# Minibinder design against a Bacteroidales Toprim domain-containing protein

Target (possibly a single domain of the protein): MELRNRFFKGCIPPKDISLKHNGSDVCAVFEGFMDYLSAMQLGIIASDQLVLNSVSNVEMAVEALQGYERIECFLDNDEAGRRTFQRLHDCFGERVIDRSSLYADHKDLNEFLLSKNAGNNV

Starting binder: QRIKEFDFKELLKEVIYYFYKEIKRVFKKYKKTGNKKEFRKEIKRIIRFYFKLFLRVIKEFAKQ

Structure prediction before any mutation:
Amino acid sequence: MELRNRFFKGCIPPKDISLKHNGSDVCAVFEGFMDYLSAMQLGIIASDQLVLNSVSNVEMAVEALQGYERIECFLDNDEAGRRTFQRLHDCFGERVIDRSSLYADHKDLNEFLLSKNAGNNV
Amino acid sequence: QRIKEFDFKELLKEVIYYFYKEIKRVFKKYKKTGNKKEFRKEIKRIIRFYFKLFLRVIKEFAKQ
């Protein structure tokens, strides 16, 4: 993370969450912007969208997600992503849906999209 | 407040960063296997894929 910030993201401010409102009672949660872009490419999201930018922001996400009837998680298939999902599930119960089975054989949604060679779904 | 709107510059930086990582991965694979046909195929696919993501970024910000 720190090395990435120095070389490619050095102008990016401290870890904030990013939220896009679409007037939906549902919010999709992504770990990073590439996961968000991949979801848009796949055409699978029409709800509000939240990008964590860091798993350390999960508590701020909990606050931002209070009003949603459903929270759909598209987190990474690693320990940090599972821990983040568990925290959201602890807070919201059945309102939190784990969507990571869509890309079960891949680290994240972007890797899955790349493997599908989804050239026509821009 | 630590809640931000989506930033066009940040999205572009992410696309460029991931494109670079994928090019490096394919180059490493070519160095190991020597398979030039596969290398050219993967490079073309990666360029096409990330160009489409670049267009997606433009599209998402045009909605704002």

All structures and binding effects described here are computed, and however plausible, none has been measured.

## Round 1: E14W/Y17E

Both substitutions are in the binder's first helix, where E14 rests against target F33 and Y17 has no steady contact. The predicted effect is strongly negative.

The variant has no reliable pose. Tryptophan may be too bulky beside F33, but the added charge at 17 could also be responsible.

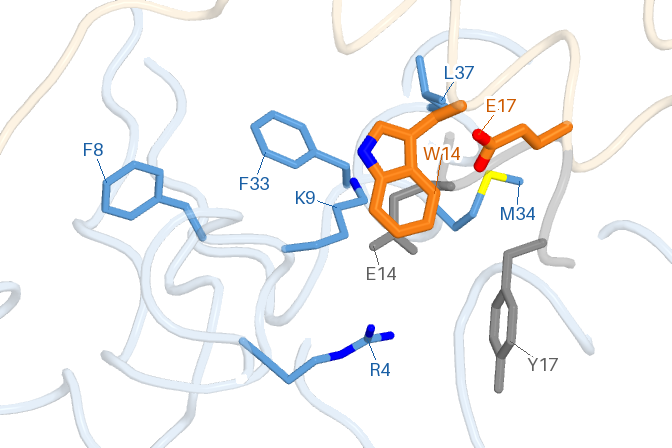
E14W/Y17E near target F33, M34 and L37, with old side chains in gray, new ones in orange and target residues in blue. These views use one predicted model apiece and draw its polar contacts as dashes; only those that persist from model to model count as bonds in the text.

## Round 2: E5D/Y18H/R45D

In the binder's first helix, E5 grazes target L19 and Y18 lies against target M34. R45, in the second helix, packs on target L114 and hydrogen-bonds to its backbone. The variant scores below the parent sequence.

Its placement is uncertain. Aspartate cannot donate arginine's hydrogen bond, and histidine offers methionine less nonpolar surface than tyrosine does, so either could contribute.

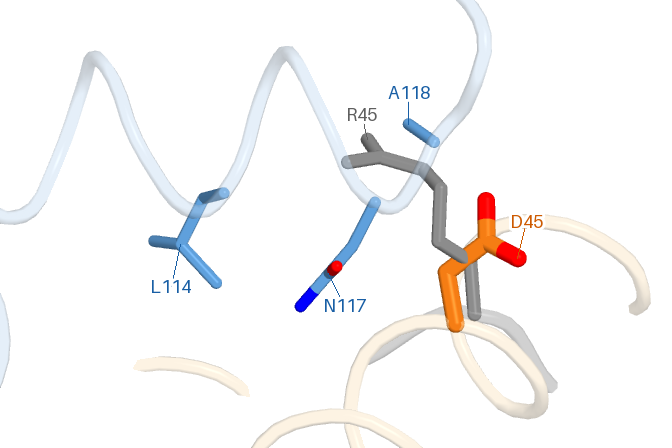
R45D with target L114, N117 and A118.

## Round 3: K4Y/F6L/E60Q

K4, in the binder's N-terminal loop, touches target D16 and pairs its backbone with target I17 and L19. Binder F6 sits among target S18, L19, K20, F33, Y36 and V51, while binder E60, in the second helix, forms a salt bridge with K20 and touches target M40. Predicted binding is much weaker.

No convincing complex emerges. Leucine may fill the phenylalanine site poorly and glutamine cannot keep the salt bridge, but the three effects cannot be separated.

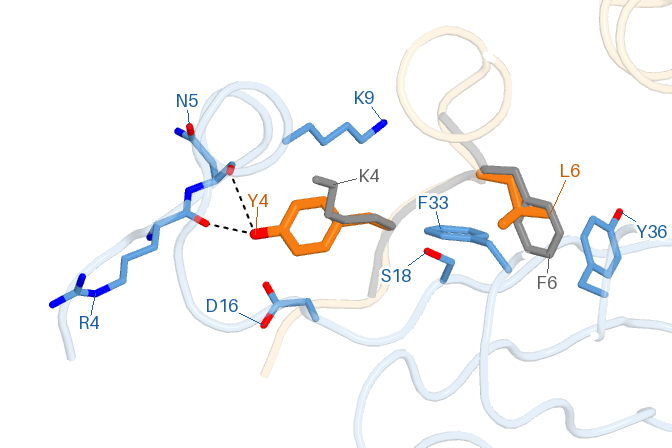
F6L and K4Y with target D16, S18, F33 and Y36.

## Round 4: R2N/F6Y/Y17F

The binder's loop residue R2 has a salt bridge to target D16 and a backbone hydrogen bond to target I17. Binder F6 occupies the site by target F33 and Y36, and binder Y17 has no lasting partner. The result is a large predicted loss.

The binder cannot be placed with confidence. Asparagine gives up the charge pair, and tyrosine may force a hydroxyl into a snug, largely nonpolar site.

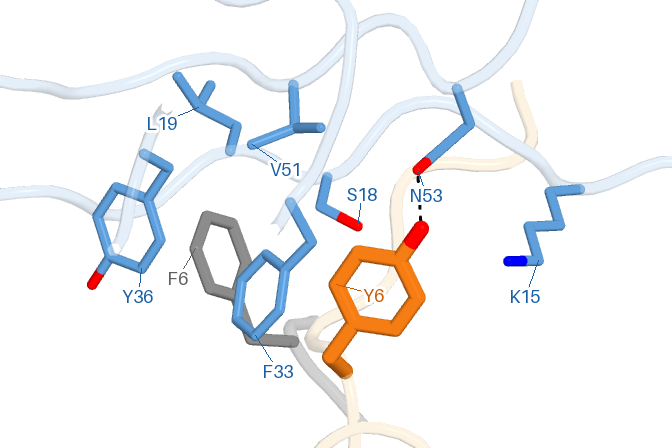
F6Y among target S18, L19, F33, Y36 and V51.

## Round 5: R2F/F49A/R56K

Binder R2 pairs with target D16. In the binder's second helix, F49 packs on target L113 and L114, and R56 hydrogen-bonds to target Q41 and the backbone of M40. This variant is predicted to bind far more weakly.

Its pose is unresolved. The substitutions remove a charge, an aromatic ring and a group able to donate several hydrogen bonds, probably weakening separate parts of the interface at once.

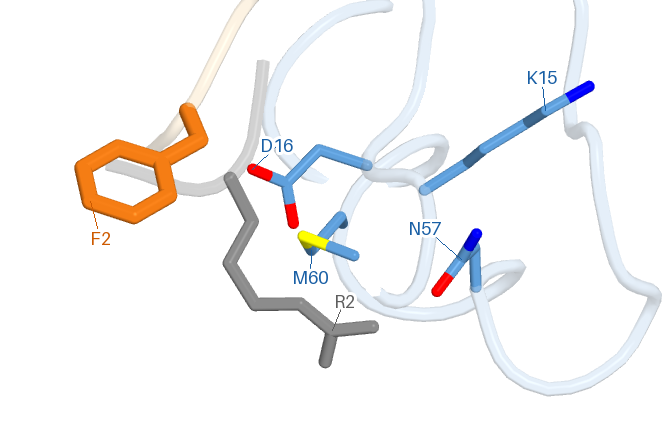
R2F near target K15 and D16.

## Round 6: F6L/E14Q/V57M

Binder F6 and E14 both touch target F33, and V57, in the second helix, meets target L37. The predicted effect is negative.

Again there is no dependable pose. F6L recurs from round 3, consistent with leucine fitting that site poorly, although neither round tests it alone.

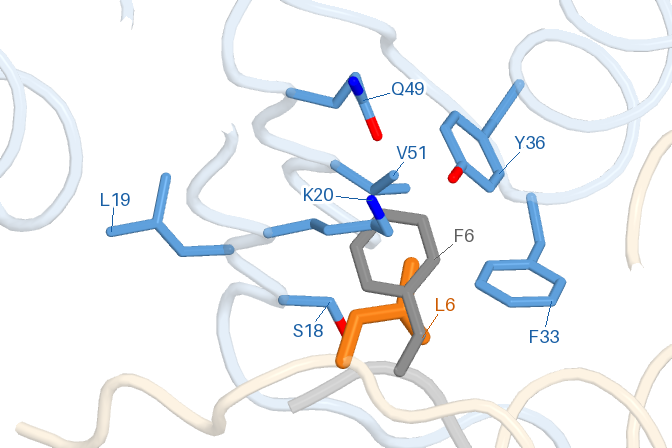
F6L with target S18, L19, K20, F33, Y36 and V51.

## Round 7: E5S/K52A

Binder E5 only brushes target L19, and K52, in the second helix, leans on V122 at the target's C-terminus. The variant scores above the parent sequence and replaces it.

S5 lightly touches target S18 and L19, A52 grazes target Q41, and binder F6 adds a contact with target Q49. These small changes do not clearly explain the gain. Trimming flexible, charged side chains at the rim may let the binder settle more easily.

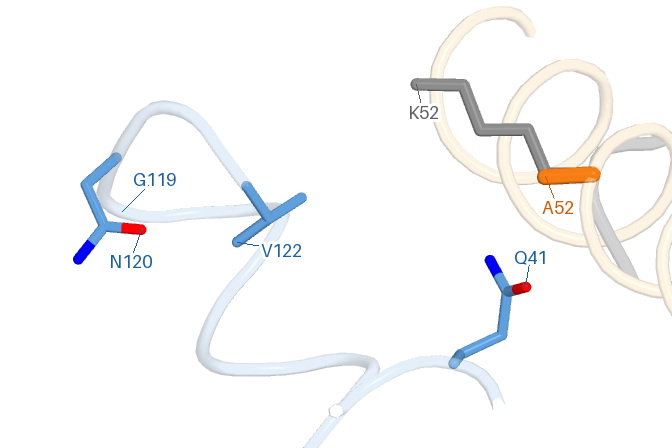
K52A near target Q41 and V122.

## Round 8: F6Q/L11D

Both substitutions put polar residues on the binder's first helix. F6 is surrounded by target S18, L19, K20, F33, Y36, Q49 and V51, and L11 packs on target F33 and Y36. Predicted binding is much stronger, and both carry forward into the new parent sequence.

The binder shifts its pose. Q6 has no steady contact, while D11 forms a salt bridge with target K15 and still touches F33. The binder's loop loses contacts with target I17 and L19, but binder V15, Y18 and F49 gain target M34, N110 and S38, respectively. Giving up the old hydrophobic anchor seems to free the helices to sit better against the target's helices. The credit belongs to the pair.

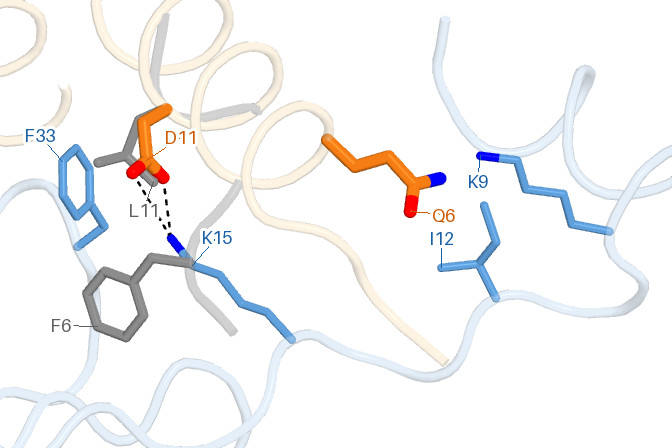
F6Q/L11D near target K15 and F33, with the old binder laid onto the new pose.

## Round 9: R2N/D11M

Binder R2 now touches target K15, and binder D11 holds the salt bridge to that lysine while resting on target F33. The outcome is a predicted loss.

N2 meets target L19, and M11 packs on target F33, Y36 and L37. The pose moves, undoing the contacts that binder V15, Y18 and F49 gained in round 8. Methionine may pull the helix toward the hydrophobic patch at the expense of the wider fit.

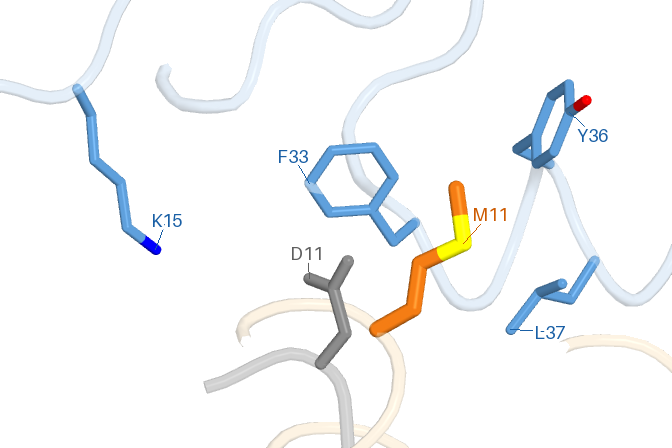
D11M with target K15, F33, Y36 and L37.

## Round 10: V15L/F49M

V15, in the binder's first helix, contacts target M34, and binder F49 spans target S38, L113, L114 and N117. The variant scores far below the parent sequence.

L15 moves to target F33 and L37, and M49 keeps only L114. The binder's loop returns to target I17 and L19, and the salt bridge from binder D11 breaks. Both substitutions are hydrophobic, so shape is the likely issue: leucine needs more room than valine, and methionine lacks a broad ring.

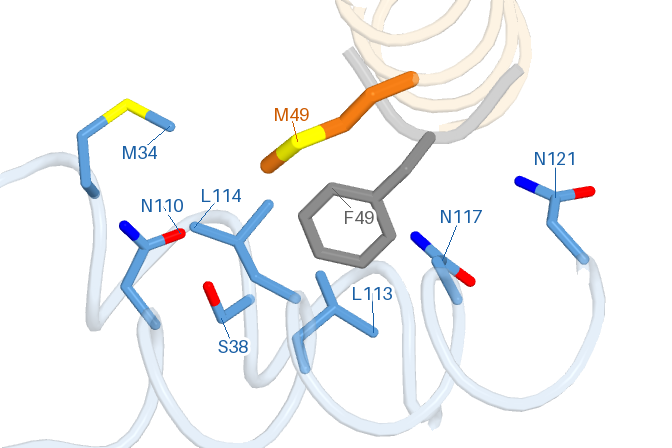
F49M with target S38, L113, L114 and N117.

## Round 11: D11M/E14Q

Binder D11 pairs with target K15 and touches F33, while binder E14 lies across target F33 and M34. The predicted effect is strongly negative.

Q14 keeps the same partners. M11 again reaches target Y36 and L37, and the pose shifts with the same losses at binder V15, Y18 and F49 as in round 9. The repetition points to the shared D11M, though the missing charge at 14 may add to the cost.

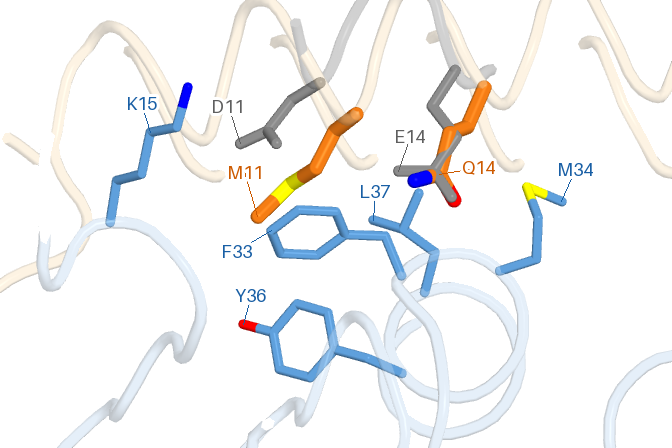
D11M/E14Q beside target K15, F33, M34, Y36 and L37.

## Round 12: K4S/V15N

Binder K4 has no steady contact in the parent sequence, whereas binder V15 packs on target M34. Predicted binding is far weaker.

The variant finds no well-defined pose. V15N is a plausible cause, since it sets a polar amide against methionine and asparagine is a poor helix former, but K4S is not ruled out.

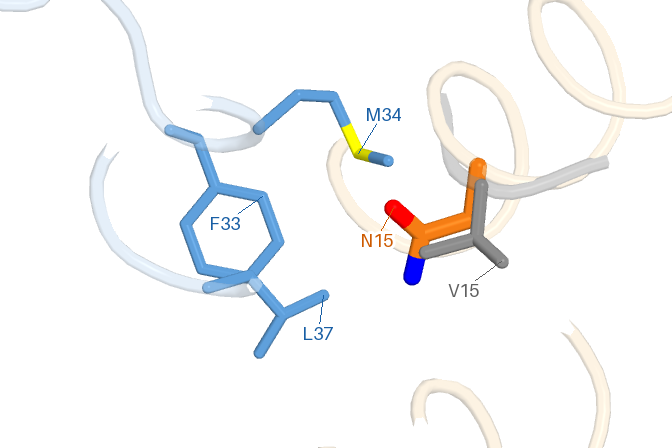
V15N near target F33, M34 and L37, with the variant laid onto the earlier design's pose.

## Round 13: E14R/L53I/E60L

Binder E14 touches target F33 and M34. In the binder's second helix, L53 nestles against target L37, S38 and Q41, and E60 hydrogen-bonds to target Y36. Together the substitutions bring a large predicted loss.

No trustworthy pose results. Reversing the charge at 14, branching close to the backbone at 53 and removing the hydrogen-bond acceptor at 60 could each matter.

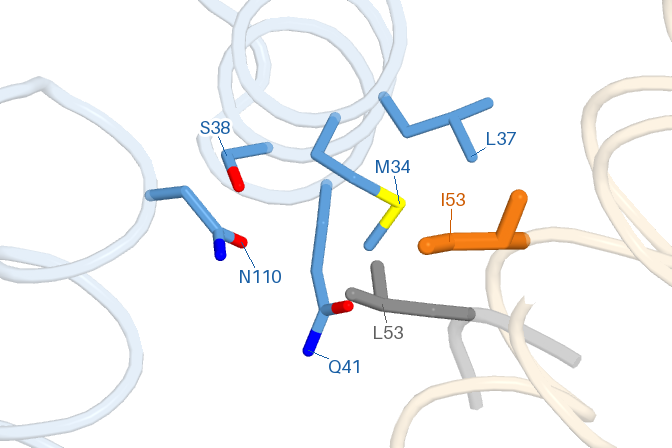
L53I with target L37, S38 and Q41.

## Round 14: D11N/K13A/R48A

Binder D11 is salt-bridged to target K15. Binder K13, in the first helix, has no steady partner, and R48, in the second, barely reaches target N121. The variant is predicted to bind more tightly and becomes the parent sequence.

N11 hydrogen-bonds to K15 and stays on target F33, so a full charge appears unnecessary there. Neither alanine makes a steady contact. They may help by supporting the helices or reducing positive charge, but the contacts leave the gain unexplained.

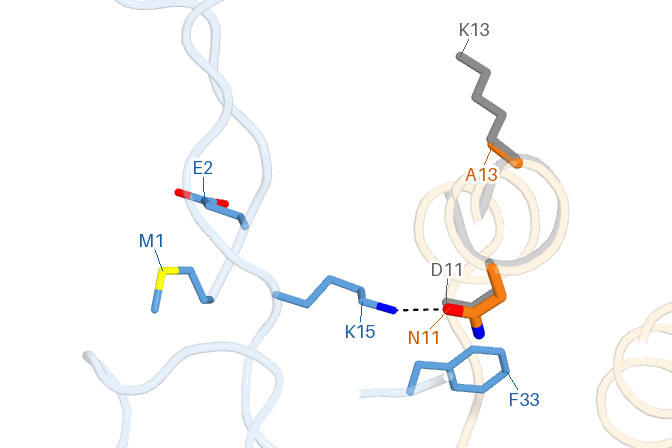
D11N/K13A with target M1, E2, K15 and F33.

## Round 15: R45Q/V57Y

Binder R45 hydrogen-bonds to the backbone of target L114 and N117 and packs on L114 and A118. Binder V57 meets target F33 and L37. The variant scores well below the parent sequence, a large drop.

Q45 retains only A118, while Y57 keeps valine's partners. The pose shifts, separating binder F49 from target S38 and binder E60 from target Y36. Glutamine is probably too short for arginine's hydrogen bonds, and tyrosine may wedge the helix away.

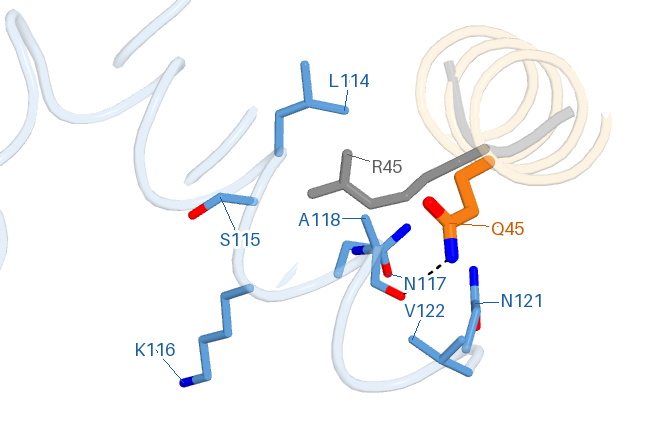
R45Q near target L114, N117 and A118.

## Round 16: R2N/K4S/Q6F

None of the binder's R2, K4 or Q6 steadily touches the target in the parent sequence. The predicted effect of replacing them is strongly negative.

N2 grazes target H21 and S4 stays free, while F6 returns to target S18, F33, Y36 and V51. The binder moves: its F49 and L53 lose target S38, and its Y50 loses target L114. Refilling the old site appears to disturb the second helix.

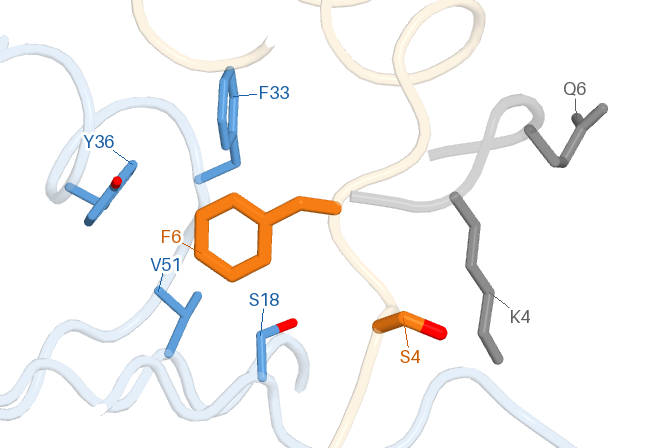
Q6F/K4S with target S18, F33, Y36 and V51, the old binder laid onto the new pose.

## Round 17: K4S/Q6F

The same two substitutions replace the binder's unengaged K4 and Q6, this time with R2 retained. Predicted binding is much weaker than for the parent sequence.

F6 takes the same site, and the loop rejoins the target, with a backbone hydrogen bond from S4 to target I17. Meanwhile binder E22, F49 and Y50 lose their respective links to target L114, S38 and N110. R2N is therefore not needed for the loss. K4S remains a possible contributor, but the pattern fits F6 drawing the binder toward its earlier pose.

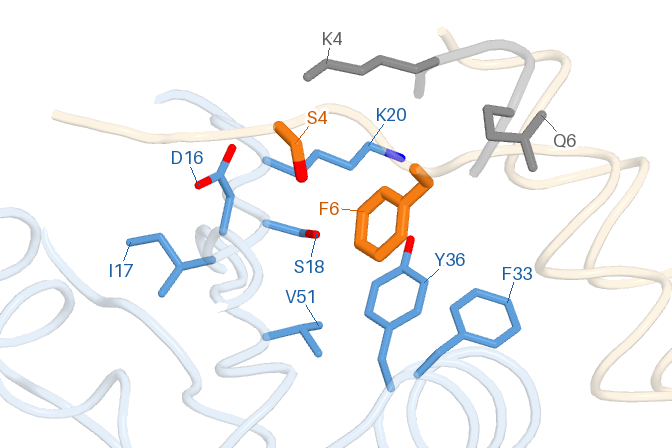
Q6F/K4S with target D16, I17, S18, F33 and Y36, the old binder laid onto the new pose.

## Final design

The best design comes from round 14 and carries E5S/F6Q/L11N/K13A/R48A/K52A. It scores far above the starting binder, and its modelled interface is confident.

Final binder: QRIKSQDFKENLAEVIYYFYKEIKRVFKKYKKTGNKKEFRKEIKRIIAFYFALFLRVIKEFAKQ

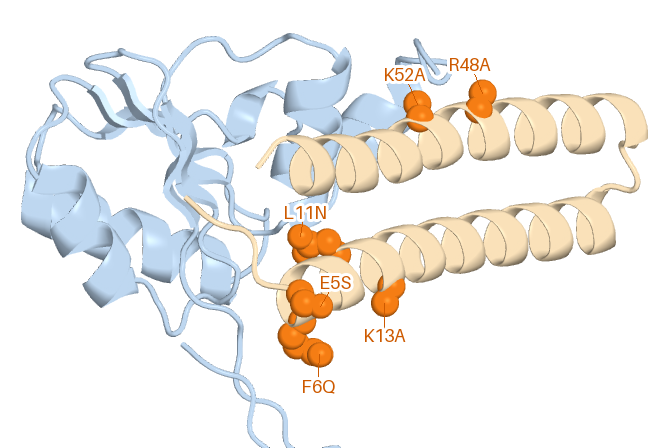
The final complex, with the target in pale blue, the binder in pale orange and side chains that differ from the start as orange spheres.

## What the target wants

The predictions favor two binder helices lying across the target's helical surface at F33 to Q41 and N110 to L114. Most substitutions are tested in groups, so preferences at single positions are inferences.

On the binder's first helix, they favor a short polar residue at 11, asparagine or aspartate, facing target K15. Glutamate at 14, a compact valine at 15 and tyrosine at 18 cover target M34.

On the second helix, they favor arginine at 45 to reach the target backbone at L114 and N117, and aromatic rings at 49 and 50 against L114. Binder L53, R56 and a small hydrophobic V57 gather around target L37, and E60 hydrogen-bonds to target Y36. Small residues suffice at peripheral binder positions 5, 13, 48 and 52.

The predictions disfavor shortening binder R45, removing the ring at 49, enlarging 15 or 57, and making 15 polar. Once the helices are seated, they also disfavor phenylalanine at 6 and methionine at 11, whose extra local contacts come with a poorer modelled fit across the rest of the interface.